Our target is the PTS glucose transporter subunit IIA from Bacillota.

Target sequence: MLNFFNKKIDKNLYAPVSGHCVSLESVNDPVFSSKMMGDGFAIKPQETIISAPCDGTISMIFDTKHAFGIKAKDGKEILVHIGIDTVNLKGQGFEAMKSVNEKVKVGDPVVKVDLALIEKTHDSTVMVVVTNGDDASGEKRLDQEVESKDLIMSFK

Starting minibinder: MDEEDIERVKIIILSVFRKELMKKNDEEEVVEKLKHLEAMMNDPEFFLLVVQGFKKRGKGLGDEDKKLFDEFLKQ

This is the structural model for those sequences.
Amino acid sequence: MLNFFNKKIDKNLYAPVSGHCVSLESVNDPVFSSKMMGDGFAIKPQETIISAPCDGTISMIFDTKHAFGIKAKDGKEILVHIGIDTVNLKGQGFEAMKSVNEKVKVGDPVVKVDLALIEKTHDSTVMVVVTNGDDASGEKRLDQEVESKDLIMSFK
Amino acid sequence: MDEEDIERVKIIILSVFRKELMKKNDEEEVVEKLKHLEAMMNDPEFFLLVVQGFKKRGKGLGDEDKKLFDEFLKQ
Repeated sequence: MLNFFNKKIDKNLYAPVSGHCVSLESVNDPVFSSKMMGDGFAIKPQETIISAPCDGTISMIFDTKHAFGIKAKDGKEILVHIGIDTVNLKGQGFEAMKSVNEKVKVGDPVVKVDLALIEKTHDSTVMVVVTNGDDASGEKRLDQEVESKDLIMSFK
Repeated sequence: MDEEDIERVKIIILSVFRKELMKKNDEEEVVEKLKHLEAMMNDPEFFLLVVQGFKKRGKGLGDEDKKLFDEFLKQ
């Protein structure tokens, strides 16, 4: 039997990396913890591949590779920001595995990180935010261990 | 938009975040975090995202500041 892709639009956001999932409000970065960039979640990562948290198209990758954007199929614009103040690493410890305009599915590798190098000087927490939406989230799977591709955040 | 307007937008953003940071951090930590935010705003793509977020979600922005942000985003 052929497995067709699911035609219904999945609005959910999935873990881009295995680790300890926490609220955005708990992150020690005011740009994210204030939700000025949007609502979302954060993960203290335990693995080195940061993957796509939704199906969509890569809309941006920062020159230093510490953050990337995805335009989701439902129209949400998702920013994934890897670590706190990690722009100051000037690209050290980050390797892009995708290009702008590439299509991705949940779990597809986007950035590989050298977690040990990053954690010597920086908080490695990964933040996932919806930058263009004010929709109330449904449930969030927070304050627990999660695995890559676990459902973290739903929308009603 | 001229350089003076860009700097005014940055100053407004930094002022708002300074107030929020002072609620949870000591002064040395606040200074360090503001330096990092300022450095990130030198990236035009990130600066645009921050301005968009402030226009949409900024607390304490007066009507004149919101208009300045709107004018910035039209360019």

Every structure and every shift in binding here is a computer prediction, with nothing measured at the bench.

## Variant 1: L21A, K56N, R57E

We begin with L21A, K56N and R57E in the binder, and predicted affinity is lower. In the starting design, our first parent, L21 on helix 1 rests against the target's P30. On helix 3, K56 hydrogen-bonds to the target backbone at N132, and R57 does so at M36 and T131. The variant cannot be placed reliably on the target, so we have no new contacts to read. We keep the parent.

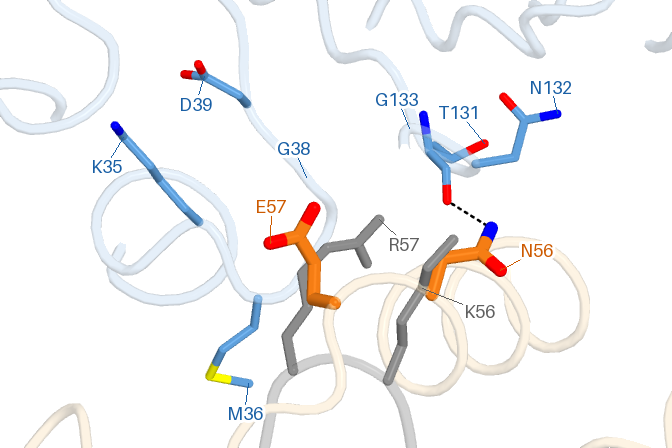
R57E and K56N near target residues M36, T131 and N132, with old side chains gray, new ones orange and the target's residues blue. The close-ups each come from a single predicted structure, whose polar contacts are dashed; the text follows the consensus of the predictions, so the two can differ.

## Variant 2: F17I, R57G

Pairing F17I with R57G is computed to be unfavorable. In the parent, the F17 ring on helix 1 covers the target's P30, V31 and M36. Isoleucine is smaller, and glycine at 57 has no side chain to donate hydrogen bonds. Again no trustworthy pose emerges. Both variants so far remove R57, which suggests that it matters, though neither tests it alone.

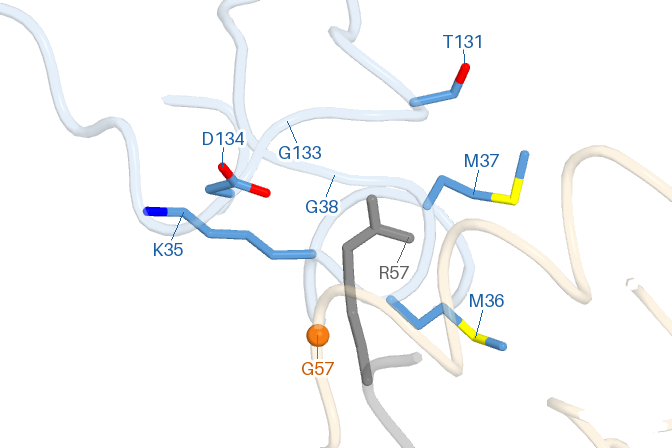
R57G beside the target's M36, G38 and T131.

## Variant 3: L37V, M40Q, L49V

With L37V, M40Q and L49V, predicted affinity is far higher. On binder helix 2, V37 keeps leucine's contact with the target's V31 and adds P30. Nearby, M40 only grazes the target's H81, whereas Q40 hydrogen-bonds to D29 and lies against V31. On helix 3, position 49 moves from the target's M37 and M60 to M60 and F62.

The binder's E20 also picks up target M36, and its E45 bonds to the backbone of target D63, while R57 loses some packing. Perhaps the shorter valines let the helices settle differently and the amide suits a polar edge, but we cannot divide the credit. This becomes the parent.

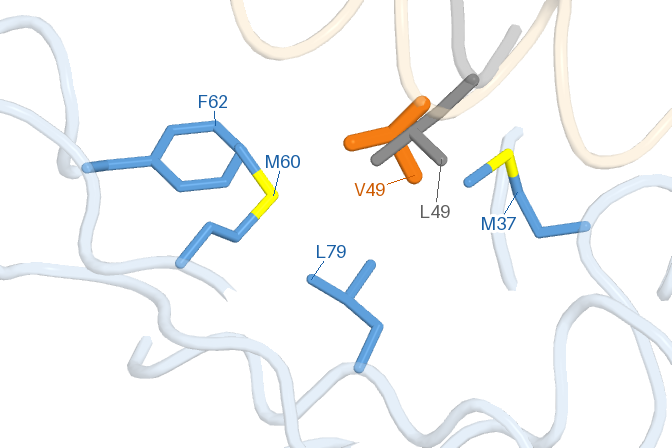
L49V among the target's M37, M60, F62 and L79.

## Variant 4: E20D, V49A

Next come E20D and V49A, which together lower predicted affinity. On helix 1, D20 still touches the target's M36. A49, however, gives up valine's hold on the target's M60 and F62 and only brushes M37 and L79. Other contacts shift too, but a reasonable inference is that a lone methyl group is too small for this hydrophobic patch. The parent stays.

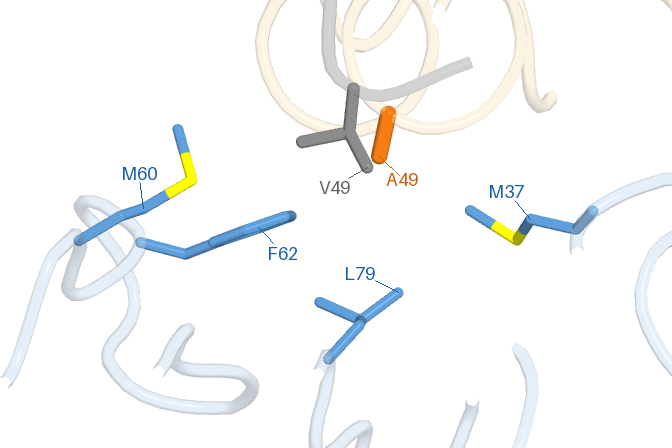
V49A with target residues M37, M60, F62 and L79.

## Variant 5: F54W

F54W, on its own, is computed to be unfavorable. F54 sits on helix 3 against the target's M36. Tryptophan keeps that contact and adds a hydrogen bond to the M36 backbone, so the contacts don't explain the loss. Notice that an extra hydrogen bond need not improve a prediction. We keep phenylalanine.

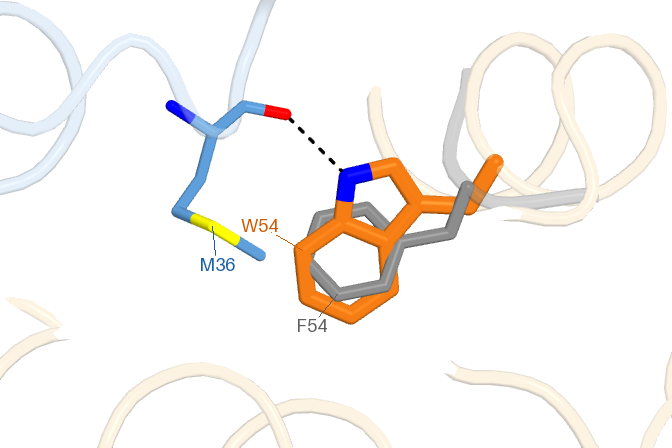
F54W next to the target's M36.

## Variant 6: F17Q, L21A

Now we make F17Q and L21A on helix 1, and predicted affinity is much lower. Q17 still meets the target's M36 and hydrogen-bonds to S34, but the ring's contact with V31 is gone. L21 only skims the target's P30 in this parent, and alanine makes no lasting contact. Since leucine has so little to lose, the likelier cost is replacing an aromatic ring with an amide over nonpolar surface. Neither change is kept.

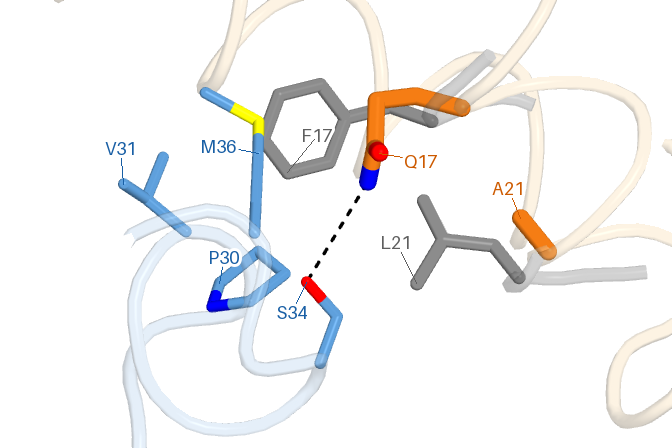
F17Q and L21A facing the target's P30, V31, S34 and M36.

## Variant 7: K33F, F46L, R57I

The combination of K33F, F46L and R57I is computed to be strongly unfavorable. In the parent, K33 on helix 2 leans on the target's P30, and F46 on helix 3 nestles among the target's V31, F32, M37, F62 and H81. R57 donates hydrogen bonds to the target backbone, which isoleucine's side chain cannot do. Without a dependable pose for the variant, we can only suspect lost packing and lost bonds. We return to the parent.

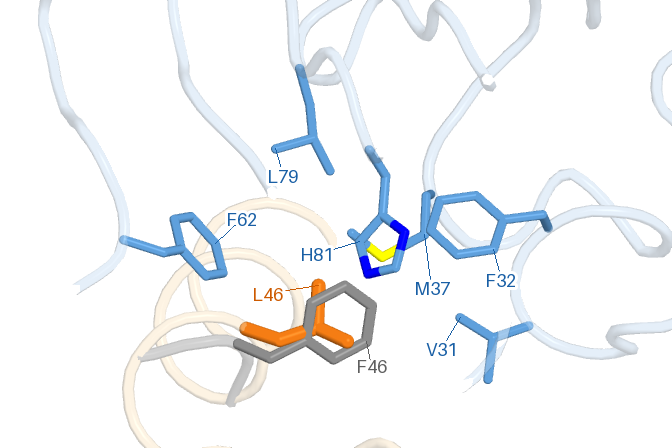
F46L surrounded by the target's V31, F32, M37, F62 and H81.

## Variant 8: E20L, F46L

When F46L comes with E20L instead, predicted affinity is lower. L20 touches the target's M36, as glutamate does. L46 retains only M37 from the cluster of target residues around the phenylalanine ring. That thinner packing is a plausible cause in this setting, although E20L may contribute. Both changes are dropped.

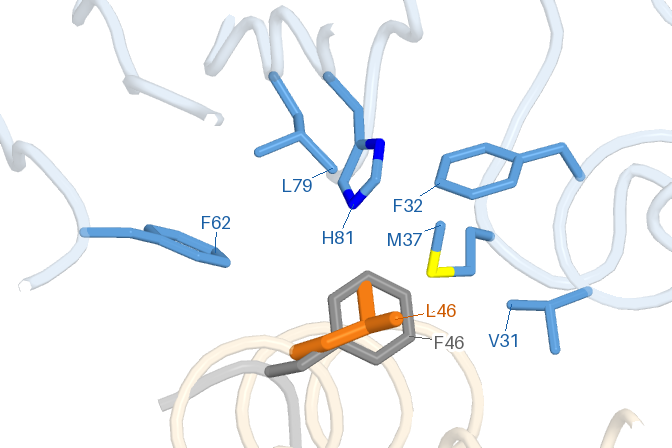
F46L with the target's M37 and nearby V31, F32 and F62.

## Variant 9: H36Q, V50T

H36Q together with V50T is computed to be favorable. On helix 2, the binder's H36 contacts the target's D29, P30 and D85, with a hydrogen bond to D85. Of these, glutamine keeps only P30. On helix 3, T50 rests on the target's M37, just like the similarly shaped valine. The contacts offer no clear reason for the gain, and both changes pass into the new parent.

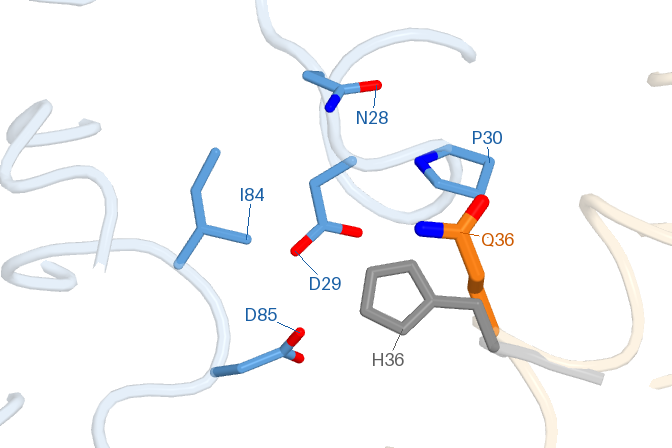
H36Q near target residues N28, D29, P30 and D85.

## Variant 10: E45Q

E45Q leaves predicted affinity about the same. Acid or amide, this helix 3 residue lies against the target's F62 and hydrogen-bonds to the backbone of D63, so its charge appears dispensable. Elsewhere, the salt bridge from binder K56 to target E77 disappears with no evident net cost. The parent keeps E45.

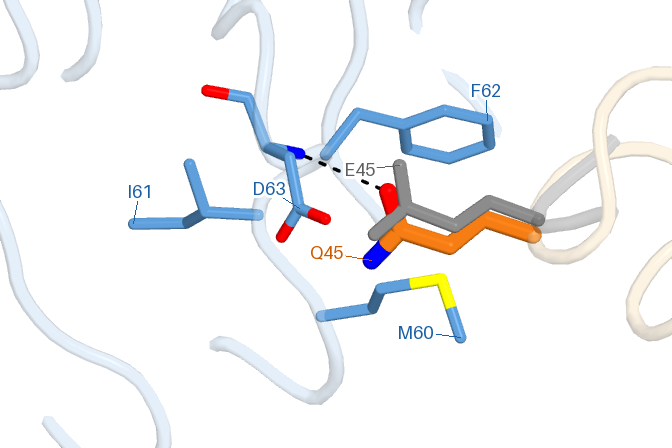
E45Q alongside the target's F62 and D63.

## Variant 11: G53V

With the single change G53V, predicted affinity is higher. Glycine on helix 3 hardly reaches the target's T131, while valine fits against both T131 and M37. The binder's R57 also rearranges, trading hydrogen bonds to the target backbone at M37 and T131 for ones at K35 and G133. Here we can credit one change, and the likely reason is that a compact nonpolar side chain fills a gap. We carry V53 forward.

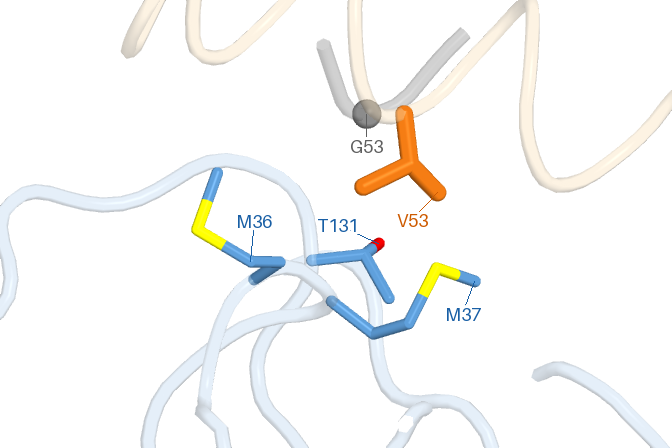
G53V opposite the target's M36, M37 and T131.

## Variant 12: K56R

K56R is computed to be roughly neutral. Lysine on helix 3 forms a salt bridge with the target's E77. Arginine stays in contact with E77 but hydrogen-bonds to the target's T131 in place of the bridge. That looks like an even trade, and K56 remains.

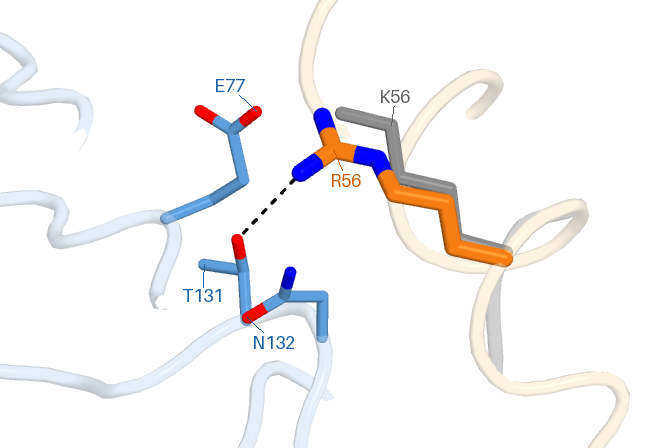
K56R with target residues E77, T131 and N132.

## Variant 13: Q40F

Predicted affinity is lower after Q40F. The ring preserves the contact with the target's V31 and adds F32, but it cannot make glutamine's hydrogen bond to D29. This spot borders the target's acidic D29 and D85, so a bulky hydrophobe may suit it less well than a polar group does. We stay with Q40.

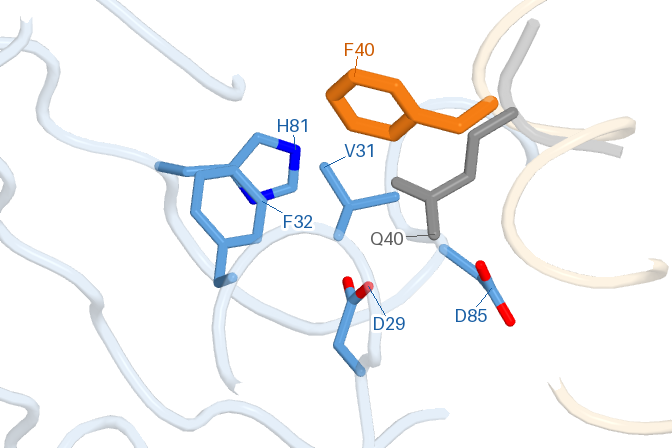
Q40F amid the target's D29, V31, F32 and D85.

## Variant 14: Q40D, K56R

Combining Q40D with K56R makes little difference to predicted affinity. D40 still touches the target's V31, but loses the hydrogen bond and brings negative charge close to D29 and D85. Meanwhile, binder Q36 gains a hydrogen bond to target D85, and R56 both bridges to target E77 and bonds to T131. These gains may offset the repulsion. The parent is unchanged.

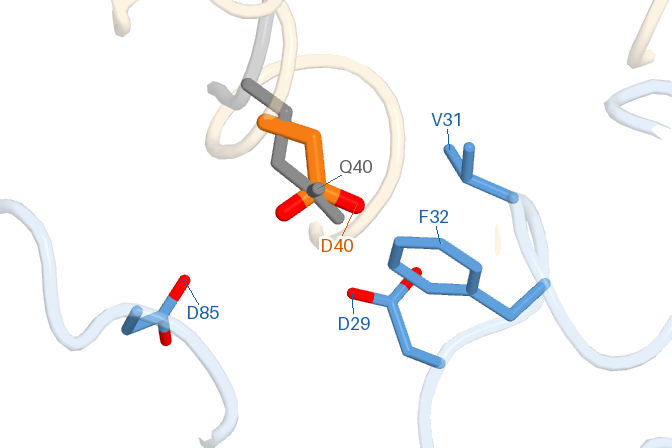
Q40D near the target's D29, V31 and D85.

## Variant 15: A39R, Q40D, F46L

Taken together, A39R, Q40D and F46L are computed to be about neutral. A39 on helix 2 has no stable partner, whereas arginine reaches the target's D85 to form a salt bridge. D40 again sits near like charges. L46 contacts the target's F32 and H81, giving up V31, M37 and F62.

So leucine at 46 can be tolerated in some company. The new salt bridge may compensate, but we haven't seen A39R alone. None of these changes is adopted.

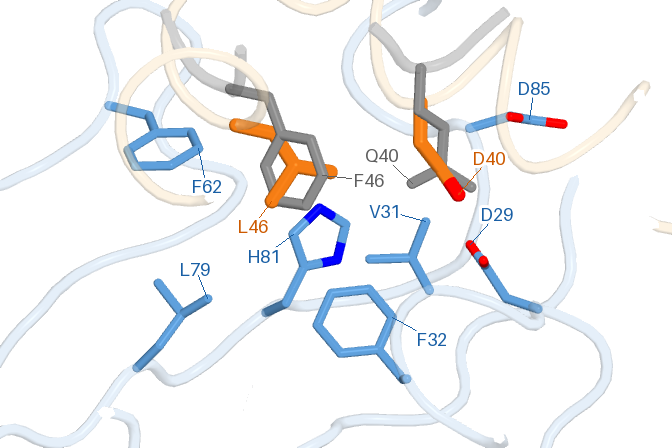
F46L and Q40D with target residues D29, V31, F32, H81 and D85.

## Variant 16: E45Q, K56R

Predicted affinity holds steady with E45Q and K56R together. Q45 keeps the hydrogen bond to the target's D63 backbone and removes a negative charge near that aspartate. R56 exchanges the salt bridge with target E77 for a bond to T131. Each change is neutral alone, and pairing them reveals no hidden benefit, so the parent stands.

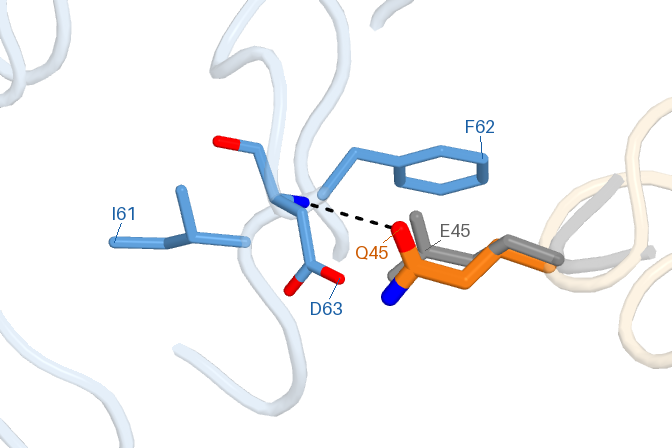
E45Q beside the target's I61, F62 and D63.

## Variant 17: E45Q, T50I

For E45Q with T50I, predicted affinity is essentially unchanged. Q45 again bonds to the target backbone at D63, and I50 takes over threonine's contact with target M37. Valine, threonine and isoleucine all branch at the beta carbon and all reach that methionine, which suggests that the hydroxyl is not essential. We keep the parent.

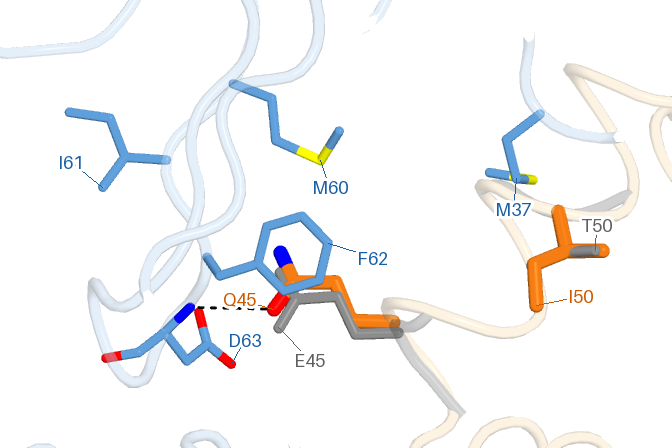
E45Q and T50I facing the target's M37, F62 and D63.

## Variant 18: F54L, K59E

F54L plus K59E is computed to be neither favorable nor unfavorable. Leucine maintains the contact with the target's M36. K59, in a binder loop, touches that same methionine and forms a salt bridge with target D135, while E59 loses the bridge and scarcely meets M36. Apparently neither the ring nor that bridge is required here. The changes are not retained.

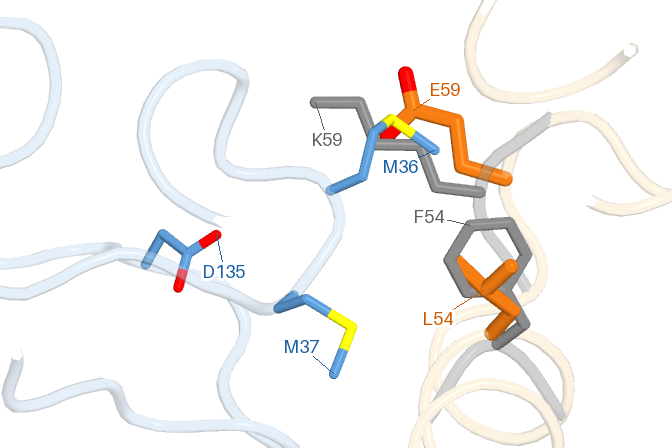
F54L and K59E with target residues M36, M37 and D135.

## What this target wants

The best design is variant 11, which carries H36Q, L37V, M40Q, L49V, V50T and G53V. Its predicted affinity is far higher than that of the start, and its interface is modelled with confidence.

Final sequence: MDEEDIERVKIIILSVFRKELMKKNDEEEVVEKLKQVEAQMNDPEFFLVTVQVFKKRGKGLGDEDKKLFDEFLKQ

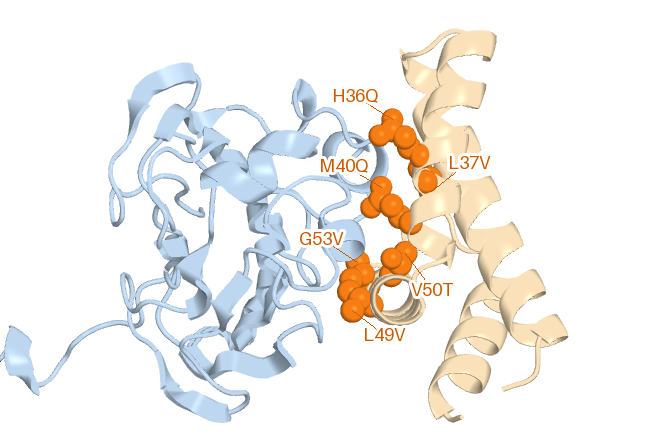
The whole final complex, with the target pale blue, the binder pale orange and side chains that differ from the start as orange spheres.

The predictions favor well-fitted nonpolar side chains over the target's P30, V31, F32, M36, M37, M60 and F62. In the binder, that means phenylalanine at 17 and 46, and valine at 37, 49 and 53, with V53 the only gain traced to a single change. Position 50 accepts a beta-branched residue, and 54 takes phenylalanine or leucine.

Around that core, they favor polar binder residues: glutamine at 36 and 40, facing the target's N28 and D29, and arginine at 57, which bonds to the target's loop backbone and pairs with D135. Every variant lacking R57 has lower predicted affinity, though each carries other changes. Binder positions 45, 56 and 59 tolerate the alternatives tried.

The predictions argue against a large ring at 40 and tryptophan at 54. Less directly, they also discourage glutamine at 17, alanine at 49, and leucine at 46 without compensation elsewhere. Overall, they favor filling gaps over the hydrophobic patch while keeping its acidic rim in polar company.